# Antibody replacements against glycine cleavage system H protein

The surface this antibody covers on glycine cleavage system H protein from Chlorobium phaeobacteroides spans strands, loops and helices, mixing acidic side chains with nonpolar ones. The structures and outcomes here, including any effect on binding, are computed predictions rather than measurements.

Target sequence: MNFPDDLRYTSDHEWVKVLDDGKVRVGITDFAQSELGDIVFVETKPVGTVLKQQDIFGTVEAVKTVADLFAPVTGKINAVNDALDAAEIVNSSPYDEGWMIEIIVDDPEQVNALMTVQEYKKTVGE

Starting antibody Fv: VH: QVQLVQSGAEVKKPGASVKVSCKAFGYDLHKPKMHWVRQAPGQGLEWVGWINPGSGITNYAQKFQGRVTMTRDTSISTAYMELSRLRSDDTAVYYCARAEPMTHSAAIWGQGTMVTVSS VL: DIQMTQSPSSVSASVGDRVTIACRASESIDRHLNWYQQRPGKAPQLLIYAARRLQSGVPSRFSGSGSGTDFTLTINSLQPEDFATYYCQQYYSNPLTFGGGTKLEIK

Co-folded model of the target and the binder:
């Protein structure tokens, strides 16, 4: 199972990639997509939505179950990945093509407080 | 299967505080949020708030902000809800509830704790 | 806050009947809606999550539908154990809010 070293992670199985200009990208981990199985639908809140840390930003629907998606940091949704209409990209490419939202971050210290890859691996037993 | 067992009934006077415990049995890698929900006699369900047991982050309904504190002790798998400055309209059954893994839907409920506030 | 309005507040029905309970949100919640059943003196039990998905162990006579603001719980071929109070709940945004409940009674 793959866990990139350059990402930050949440206990809710989201990953966070730091971008330039106070922005981050958010998706679900390889662990989360494997636990869900075949993903058939992804829905997110729209661009412009203001999120507090751990607010729901969307839902992933799989054949066997549903997962809620939680904001890793406080901020505003800047972009939503239009490619998510083909929801299976979350299974095949969770860290690249399968990104979900981009957030303009209010408090950069929230990003720095997220889990490292080493901390996340302990959480999922890897 | 995860089970939730709550502390016993409490009788309190107005102005006092109450702390209700909720012990979880079973292990859950996803560590879903623990919700607290109350129900006054003969009334509907009312959400009090949630705590994320992994991070300790909380969210409280506005009417309880400043009077409620939710905490957890991960070493004994126990969540707590403390409500202060009790008044008679706080008389209710208080439930803890948590979701199935990876959902926000409260599939597992404690048995409830009756808190009676009377002078 | 998102207000959840249930109708009817009570309904009388017989075993074998089909019962429909409505829930309306004051603003769109997409499919972020739960349905709970509460028997007298018991904790609530989850029936439906994500508006339409049956929780494990829930009989197929229960179904949920809707998206946006208007949602329905349907019970086909009512059984004696189905006489209870039913609550909808949105989880789209904090604070999470419940409907006022629908009490289903034996006719």
């Amino acid at each position: 199972m793959n866990f990139p070293d350059d990402l930050r992670y949440t206990s809710d199985h989201e990953w966070v990639k730091v971008l330039d200009d106070g922005k981050v990208r958010v998706g679900i981990t390889d662990f989360a997509q494997s636990e869900l199985g075949d993903i058939v639908f992804v829905e997110t809140k729209p661009v412009g939505t203001v999120l507090k840390q751990q607010d729901i930003f969307g839902t992933v629907e799989a054949v066997k179950t549903v997962a809620d998606l939680f904001a890793p940091v406080t901020g505003k949704i800047n972009a939503v990945n239009d490619a998510l209409d083909a929801a299976e990209i979350v299974n095949s490419s969770p860290y690249d093509e399968g990104w979900m939202i981009e957030i303009i971050v209010d408090d950069p210290e929230q990003v720095n407080a997220l889990m490292t890859v080493q901390e996340y691996k302990k959480t999922v037993g890897e | 299967q995860v089970q939730l067992v709550q502390s016993g009934a409490e009788v309190k006077k107005p102005g006092a505080s109450v702390k209700v415990s909720c012990k979880a049995f079973g292990y859950d890698l996803h560590k879903p949020k623990m919700h607290w929900v109350r129900q006054a006699p003969g009334q509907g369900l009312e959400w009090v708030g949630w705590i994320n047991p992994g991070s300790g982050i909380t969210n409280y309904a506005q009417k309880f902000q400043g009077r409620v504190t939710m905490t957890r002790d991960t070493s004994i798998s126990t969540a707590y809800m403390e409500l202060s400055r009790l008044r008679s309209d706080d008389t209710a059954v208080y439930y803890c509830a948590r979701a199935e893994p990876m959902t926000h839907s409260a599939a597992i409920w404690g048995q409830g704790t009756m808190v009676t506030v009377s002078s | 806050d998102i207000q959840m309005t249930q109708s009817p507040s009570s309904v009388s029905a017989s075993v074998g009947d089909r019962v429909t309970i409505a829930c309306r949100a004051s603003e769109s919640i997409d499919r972020h809606l739960n349905w709970y059943q509460q028997r007298p003196g018991k904790a609530p039990q989850l029936l439906i999550y994500a508006a339409r998905r049956l929780q494990s162990g829930v009989p197929s006579r229960f179904s949920g539908s809707g998206s946006g603001t208007d949602f329905t719980l349907t019970i086909n071929s009512l059984q004696p154990e189905d006489f209870a109070t039913y609550y909808c709940q949105q989880y789209y945004s904090n604070p999470l809010t419940f409907g006022g409940g629908t009490k289903l009674e034996i006719k």

Numbering is sequential along each chain. Binder residues are marked heavy or light, and all others belong to the target. Each variant is built from, and compared with, the best design so far.

## Heavy Ile57Asn and light Arg31Lys

Problem: What happens with heavy Ile57Asn in CDR-H2 and light Arg31Lys in CDR-L1?

Solution: The variant ranks far lower and is dropped. Heavy Ile57 originally rests against target Gln53 and Gln54, while light Arg31 forms a salt bridge with Glu43. The new complex cannot be modelled reliably, so contacts cannot explain the fall.

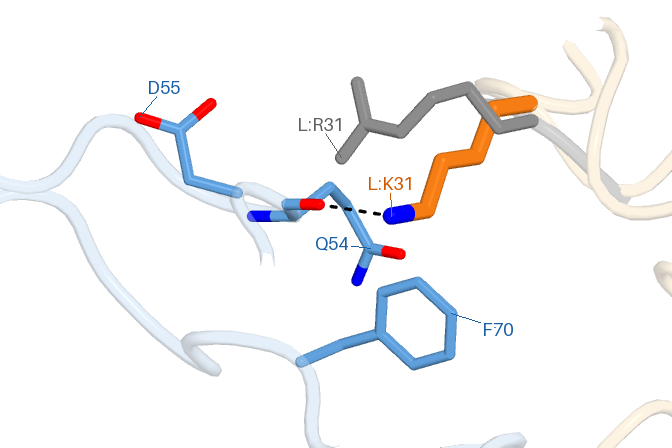
Light Arg31Lys near target Gln54, Asp55 and Phe70, with the old binder overlaid on the new pose, the old side chain gray, the new orange and target residues blue. In every panel, a dashed line is a polar contact in that particular model; the text follows the consensus of the predictions, so the two can differ.

## Heavy His104Arg and light Tyr91Ser

Problem: How do heavy His104Arg in CDR-H3 and light Tyr91Ser in CDR-L3 fare?

Solution: They rank far lower, so the starting design stays. Both original rings lie against target Ile56 and Asp68, and heavy His104 also meets Phe70. Removing both may strip this patch of its packing, though the new pose is too uncertain to tell.

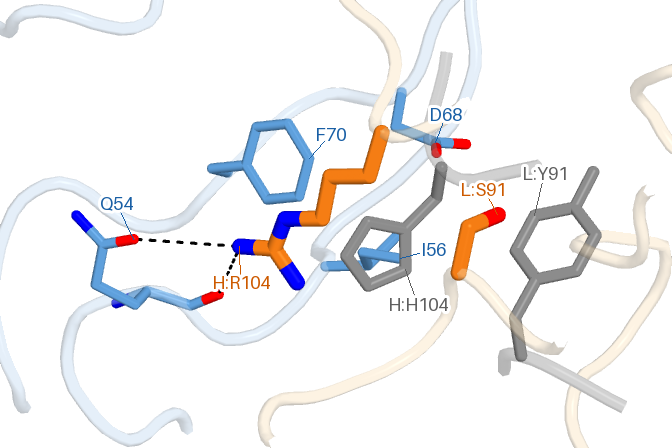
Heavy His104Arg and light Tyr91Ser with target Gln54, Ile56, Asp68 and Phe70.

## Heavy Ser105Tyr and light Tyr91Ser

Problem: What if light Tyr91Ser instead accompanies heavy Ser105Tyr in CDR-H3?

Solution: This pair ranks slightly higher and is carried forward. Heavy Tyr105 grazes target Thr65 and Val66, where serine had no stable contact, and light Ser91 only brushes Ile56. These faint contacts hardly explain the gain. The result suggests that heavy His104Arg drove the previous fall, unless the new tyrosine compensates for the lost one.

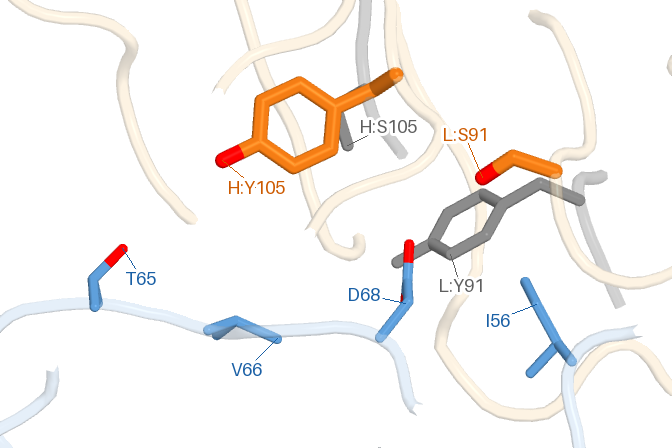
Light Tyr91Ser and heavy Ser105Tyr with target Ile56, Thr65, Val66 and Asp68.

## Heavy His30Phe

Problem: What does heavy His30Phe do in CDR-H1?

Solution: It ranks about the same and is not kept. Histidine hydrogen-bonds to target His13 and leans on Phe31, whereas phenylalanine lies against both, plus Ala32 and Glu35. Broader packing may simply offset the lost hydrogen bond.

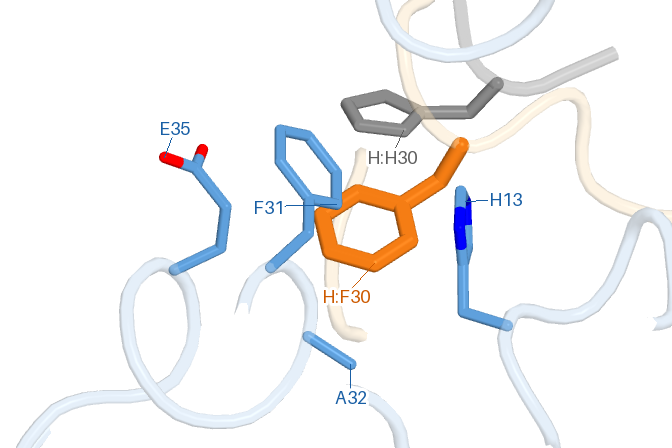
Heavy His30Phe with target His13, Phe31, Ala32 and Glu35.

## Heavy Leu29Ala and heavy Met102Thr

Problem: What follows from heavy Leu29Ala in CDR-H1 and heavy Met102Thr in CDR-H3?

Solution: The design ranks lower, and both are discarded. Heavy position 29 only skims the target either way. Heavy Met102, however, nestles against His13, Ala32 and Leu36 and pairs backbones with Asp68, while threonine merely grazes Thr65. Losing that long side chain is the likelier cause.

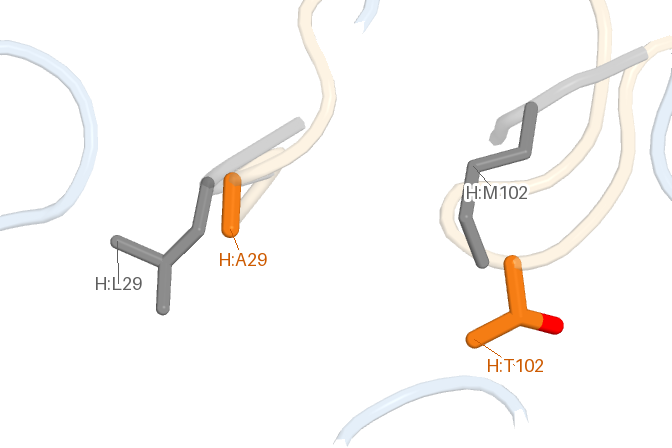
Heavy Met102Thr and heavy Leu29Ala, with the old binder overlaid on the new pose and no target residue near enough to draw.

## Heavy His30Asn and light Asp30Tyr

Problem: Where does heavy His30Asn rank when paired with light Asp30Tyr in CDR-L1?

Solution: About level, and neither is retained. Heavy Asn30 loses the hydrogen bond to target His13. Light Tyr30 sits against Glu43 without aspartate's like charge, so a loss and a gain may cancel.

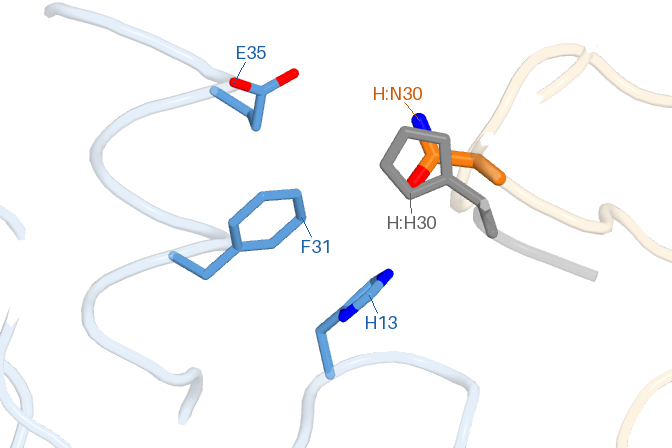
Heavy His30Asn with target His13, Phe31 and Glu35.

## Heavy His30Leu

Problem: How does the aliphatic replacement heavy His30Leu compare?

Solution: The rank hardly moves, so histidine stays. Leucine trades target His13 and Phe31 for Thr123. With phenylalanine and asparagine also tolerated, the histidine's hydrogen bond appears dispensable.

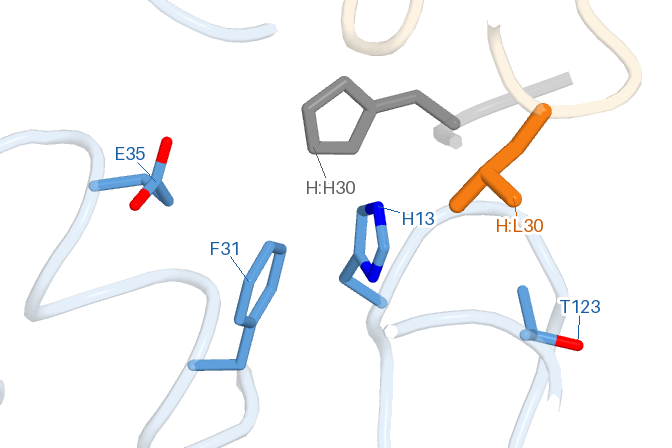
Heavy His30Leu with target His13, Phe31, Glu35 and Thr123.

## Heavy Pro101Phe and light Arg31Lys

Problem: What comes of heavy Pro101Phe in CDR-H3 together with light Arg31Lys?

Solution: The variant ranks higher and becomes the best design so far. Where proline had no lasting contact, heavy Phe101 settles against target His13, Phe31, Ala32, Glu35 and Leu36, a largely nonpolar patch suited to an aromatic ring. Light Lys31 forms a salt bridge with Glu43, which the arginine by now only brushes.

The pose also shifts, and heavy His30 lets go of His13 and Phe31. Burying the new ring plausibly helps, but neither replacement is tested alone.

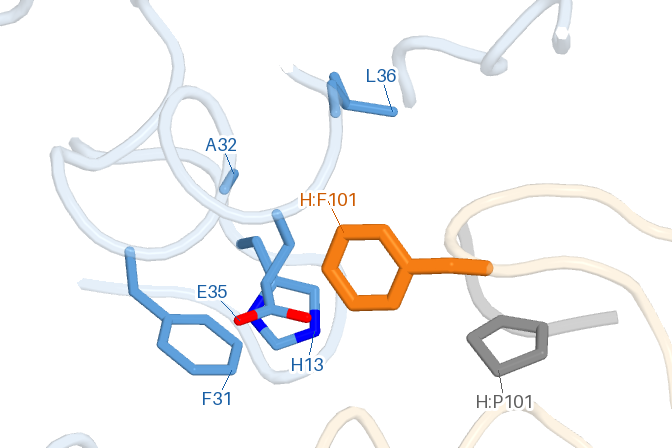
Heavy Pro101Phe with target His13, Phe31, Ala32, Glu35 and Leu36.

## Heavy His30Val and heavy Lys33Trp

Problem: How does the design respond to heavy His30Val and heavy Lys33Trp in CDR-H1?

Solution: It ranks lower, and the pair is dropped. Valine picks up target Phe31. Tryptophan hydrogen-bonds to Asp12 and spreads over Gln54 and Phe70, but gives up lysine's salt bridge with Asp12. Charge pairing may matter more here than added packing.

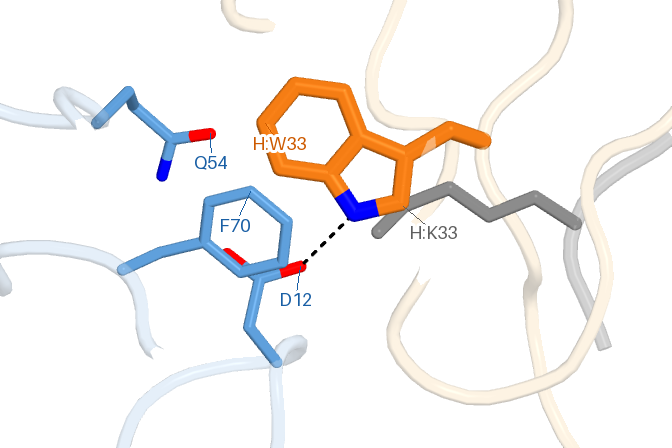
Heavy Lys33Trp with target Asp12, Gln54 and Phe70.

## Light Tyr92Glu and light Asn94Glu

Problem: What is the effect of light Tyr92Glu and light Asn94Glu in CDR-L3?

Solution: A lower rank, so neither is kept. Light Glu92 swaps tyrosine's hydrogen bond to target Lys45 for a salt bridge. Light Glu94 grazes Gln54, where asparagine had no stable contact. Extra negative charge facing an acidic target may cost more than the bridge returns.

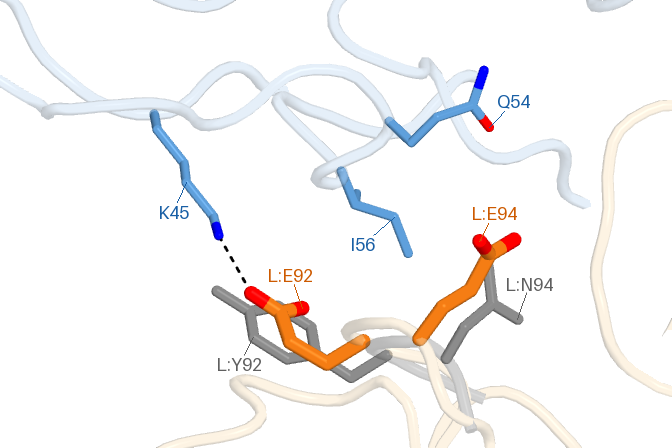
Light Tyr92Glu and light Asn94Glu with target Lys45, Gln54 and Ile56.

## Heavy Glu100Tyr and heavy Tyr105Phe

Problem: What do heavy Glu100Tyr and heavy Tyr105Phe do in CDR-H3?

Solution: Together they rank lower and are set aside. Heavy Glu100 skims target Thr65, and heavy Tyr105 by now hydrogen-bonds to Thr65 and the Val66 backbone. Neither new ring holds a contact. The missing hydroxyl may contribute, but so may the lost glutamate.

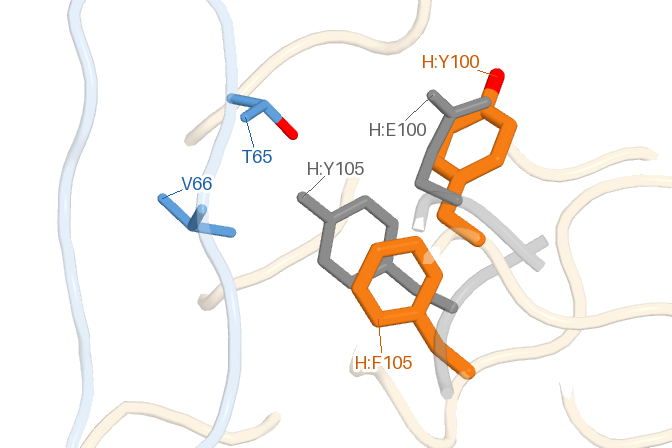
Heavy Tyr105Phe and heavy Glu100Tyr with target Thr65 and Val66.

## Heavy Met102Lys and heavy Tyr105His

Problem: How do heavy Met102Lys and heavy Tyr105His fare in that same loop?

Solution: They rank higher, and both are carried forward. Lysine keeps methionine's contacts with target His13, Ala67 and the Asp68 backbone, adding a salt bridge with Glu14 and a hydrogen bond to the Asp12 backbone. Its long carbon chain and charged tip seem to suit this partly nonpolar, partly acidic site. Heavy His105 only brushes Val66, so tyrosine's hydrogen bonds are apparently not essential.

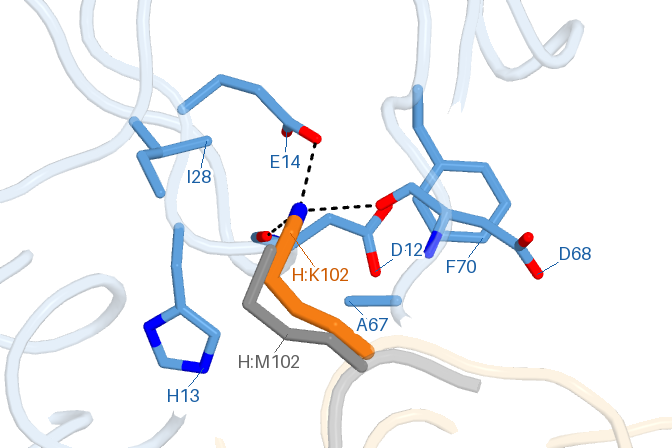
Heavy Met102Lys with target Asp12, His13, Glu14, Ile28, Ala67, Asp68 and Phe70.

## Heavy Asn52Gln

Problem: What changes with heavy Asn52Gln in CDR-H2?

Solution: Glutamine ranks slightly higher and is kept. It preserves the hydrogen bond to the target Ser11 backbone and exchanges a side-chain hydrogen bond for packing. Elsewhere, heavy Asn59 gains a hydrogen bond to Gln54, while light Lys31 loses a salt bridge with Glu61. The longer amide may let the loop sit a little better.

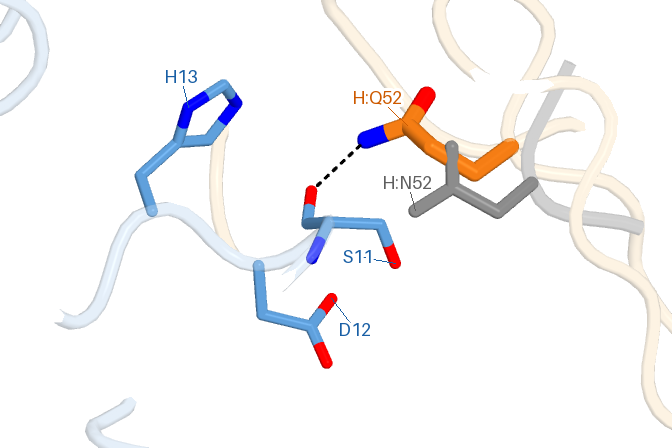
Heavy Asn52Gln with target Ser11, Asp12 and His13.

## Heavy Gly54Leu and light Asp30Glu

Problem: What results from heavy Gly54Leu in CDR-H2 with light Asp30Glu?

Solution: The rank is essentially unchanged, and neither is adopted. Leucine reaches target Ser11, Met115 and Thr123, where glycine only skims Thr123. Light Glu30 lacks aspartate's salt bridge with Lys45, and heavy Lys31 loses its own with Glu35, perhaps cancelling the added packing.

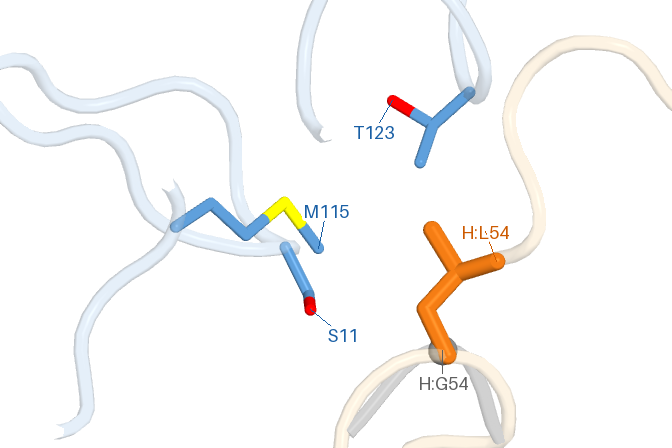
Heavy Gly54Leu with target Ser11, Met115 and Thr123, the old binder overlaid on the new pose.

## The final design

The overall best ranks far higher than the start, with a confidently predicted interface. It carries heavy Asn52Gln, Pro101Phe, Met102Lys and Ser105His, plus light Arg31Lys and Tyr91Ser.

Final sequence: VH: QVQLVQSGAEVKKPGASVKVSCKAFGYDLHKPKMHWVRQAPGQGLEWVGWIQPGSGITNYAQKFQGRVTMTRDTSISTAYMELSRLRSDDTAVYYCARAEFKTHHAAIWGQGTMVTVSS VL: DIQMTQSPSSVSASVGDRVTIACRASESIDKHLNWYQQRPGKAPQLLIYAARRLQSGVPSRFSGSGSGTDFTLTINSLQPEDFATYYCQQSYSNPLTFGGGTKLEIK

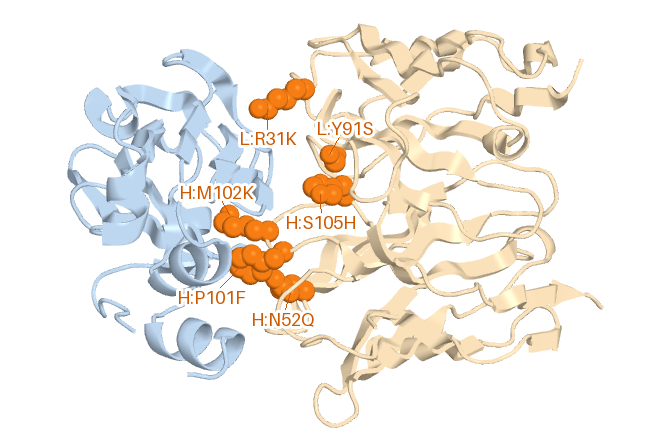
The final complex, with the target pale blue, the binder pale orange and side chains that differ from the start as orange spheres.

## What this target wants

The predictions favor an interface centered on CDR-H3: an aromatic ring at heavy 101 against target Phe31 and Leu36, a long, positive side chain at heavy 102 reaching Glu14, and histidine at heavy 104 beside Phe70. Around it, they favor positive residues opposite target acids, with heavy Lys31 at Glu35, heavy Lys33 at Asp12, light Lys31 at Glu43 and light Arg53 at Glu61. Glutamine is slightly preferred at heavy 52, while heavy 30 appears permissive.

They disfavor shortening heavy 102, trading heavy Lys33 for bulk, making CDR-L3 acidic, and the variants containing heavy Ile57Asn, His104Arg or Glu100Tyr. Most replacements come in pairs, so these position-by-position lessons remain inferences.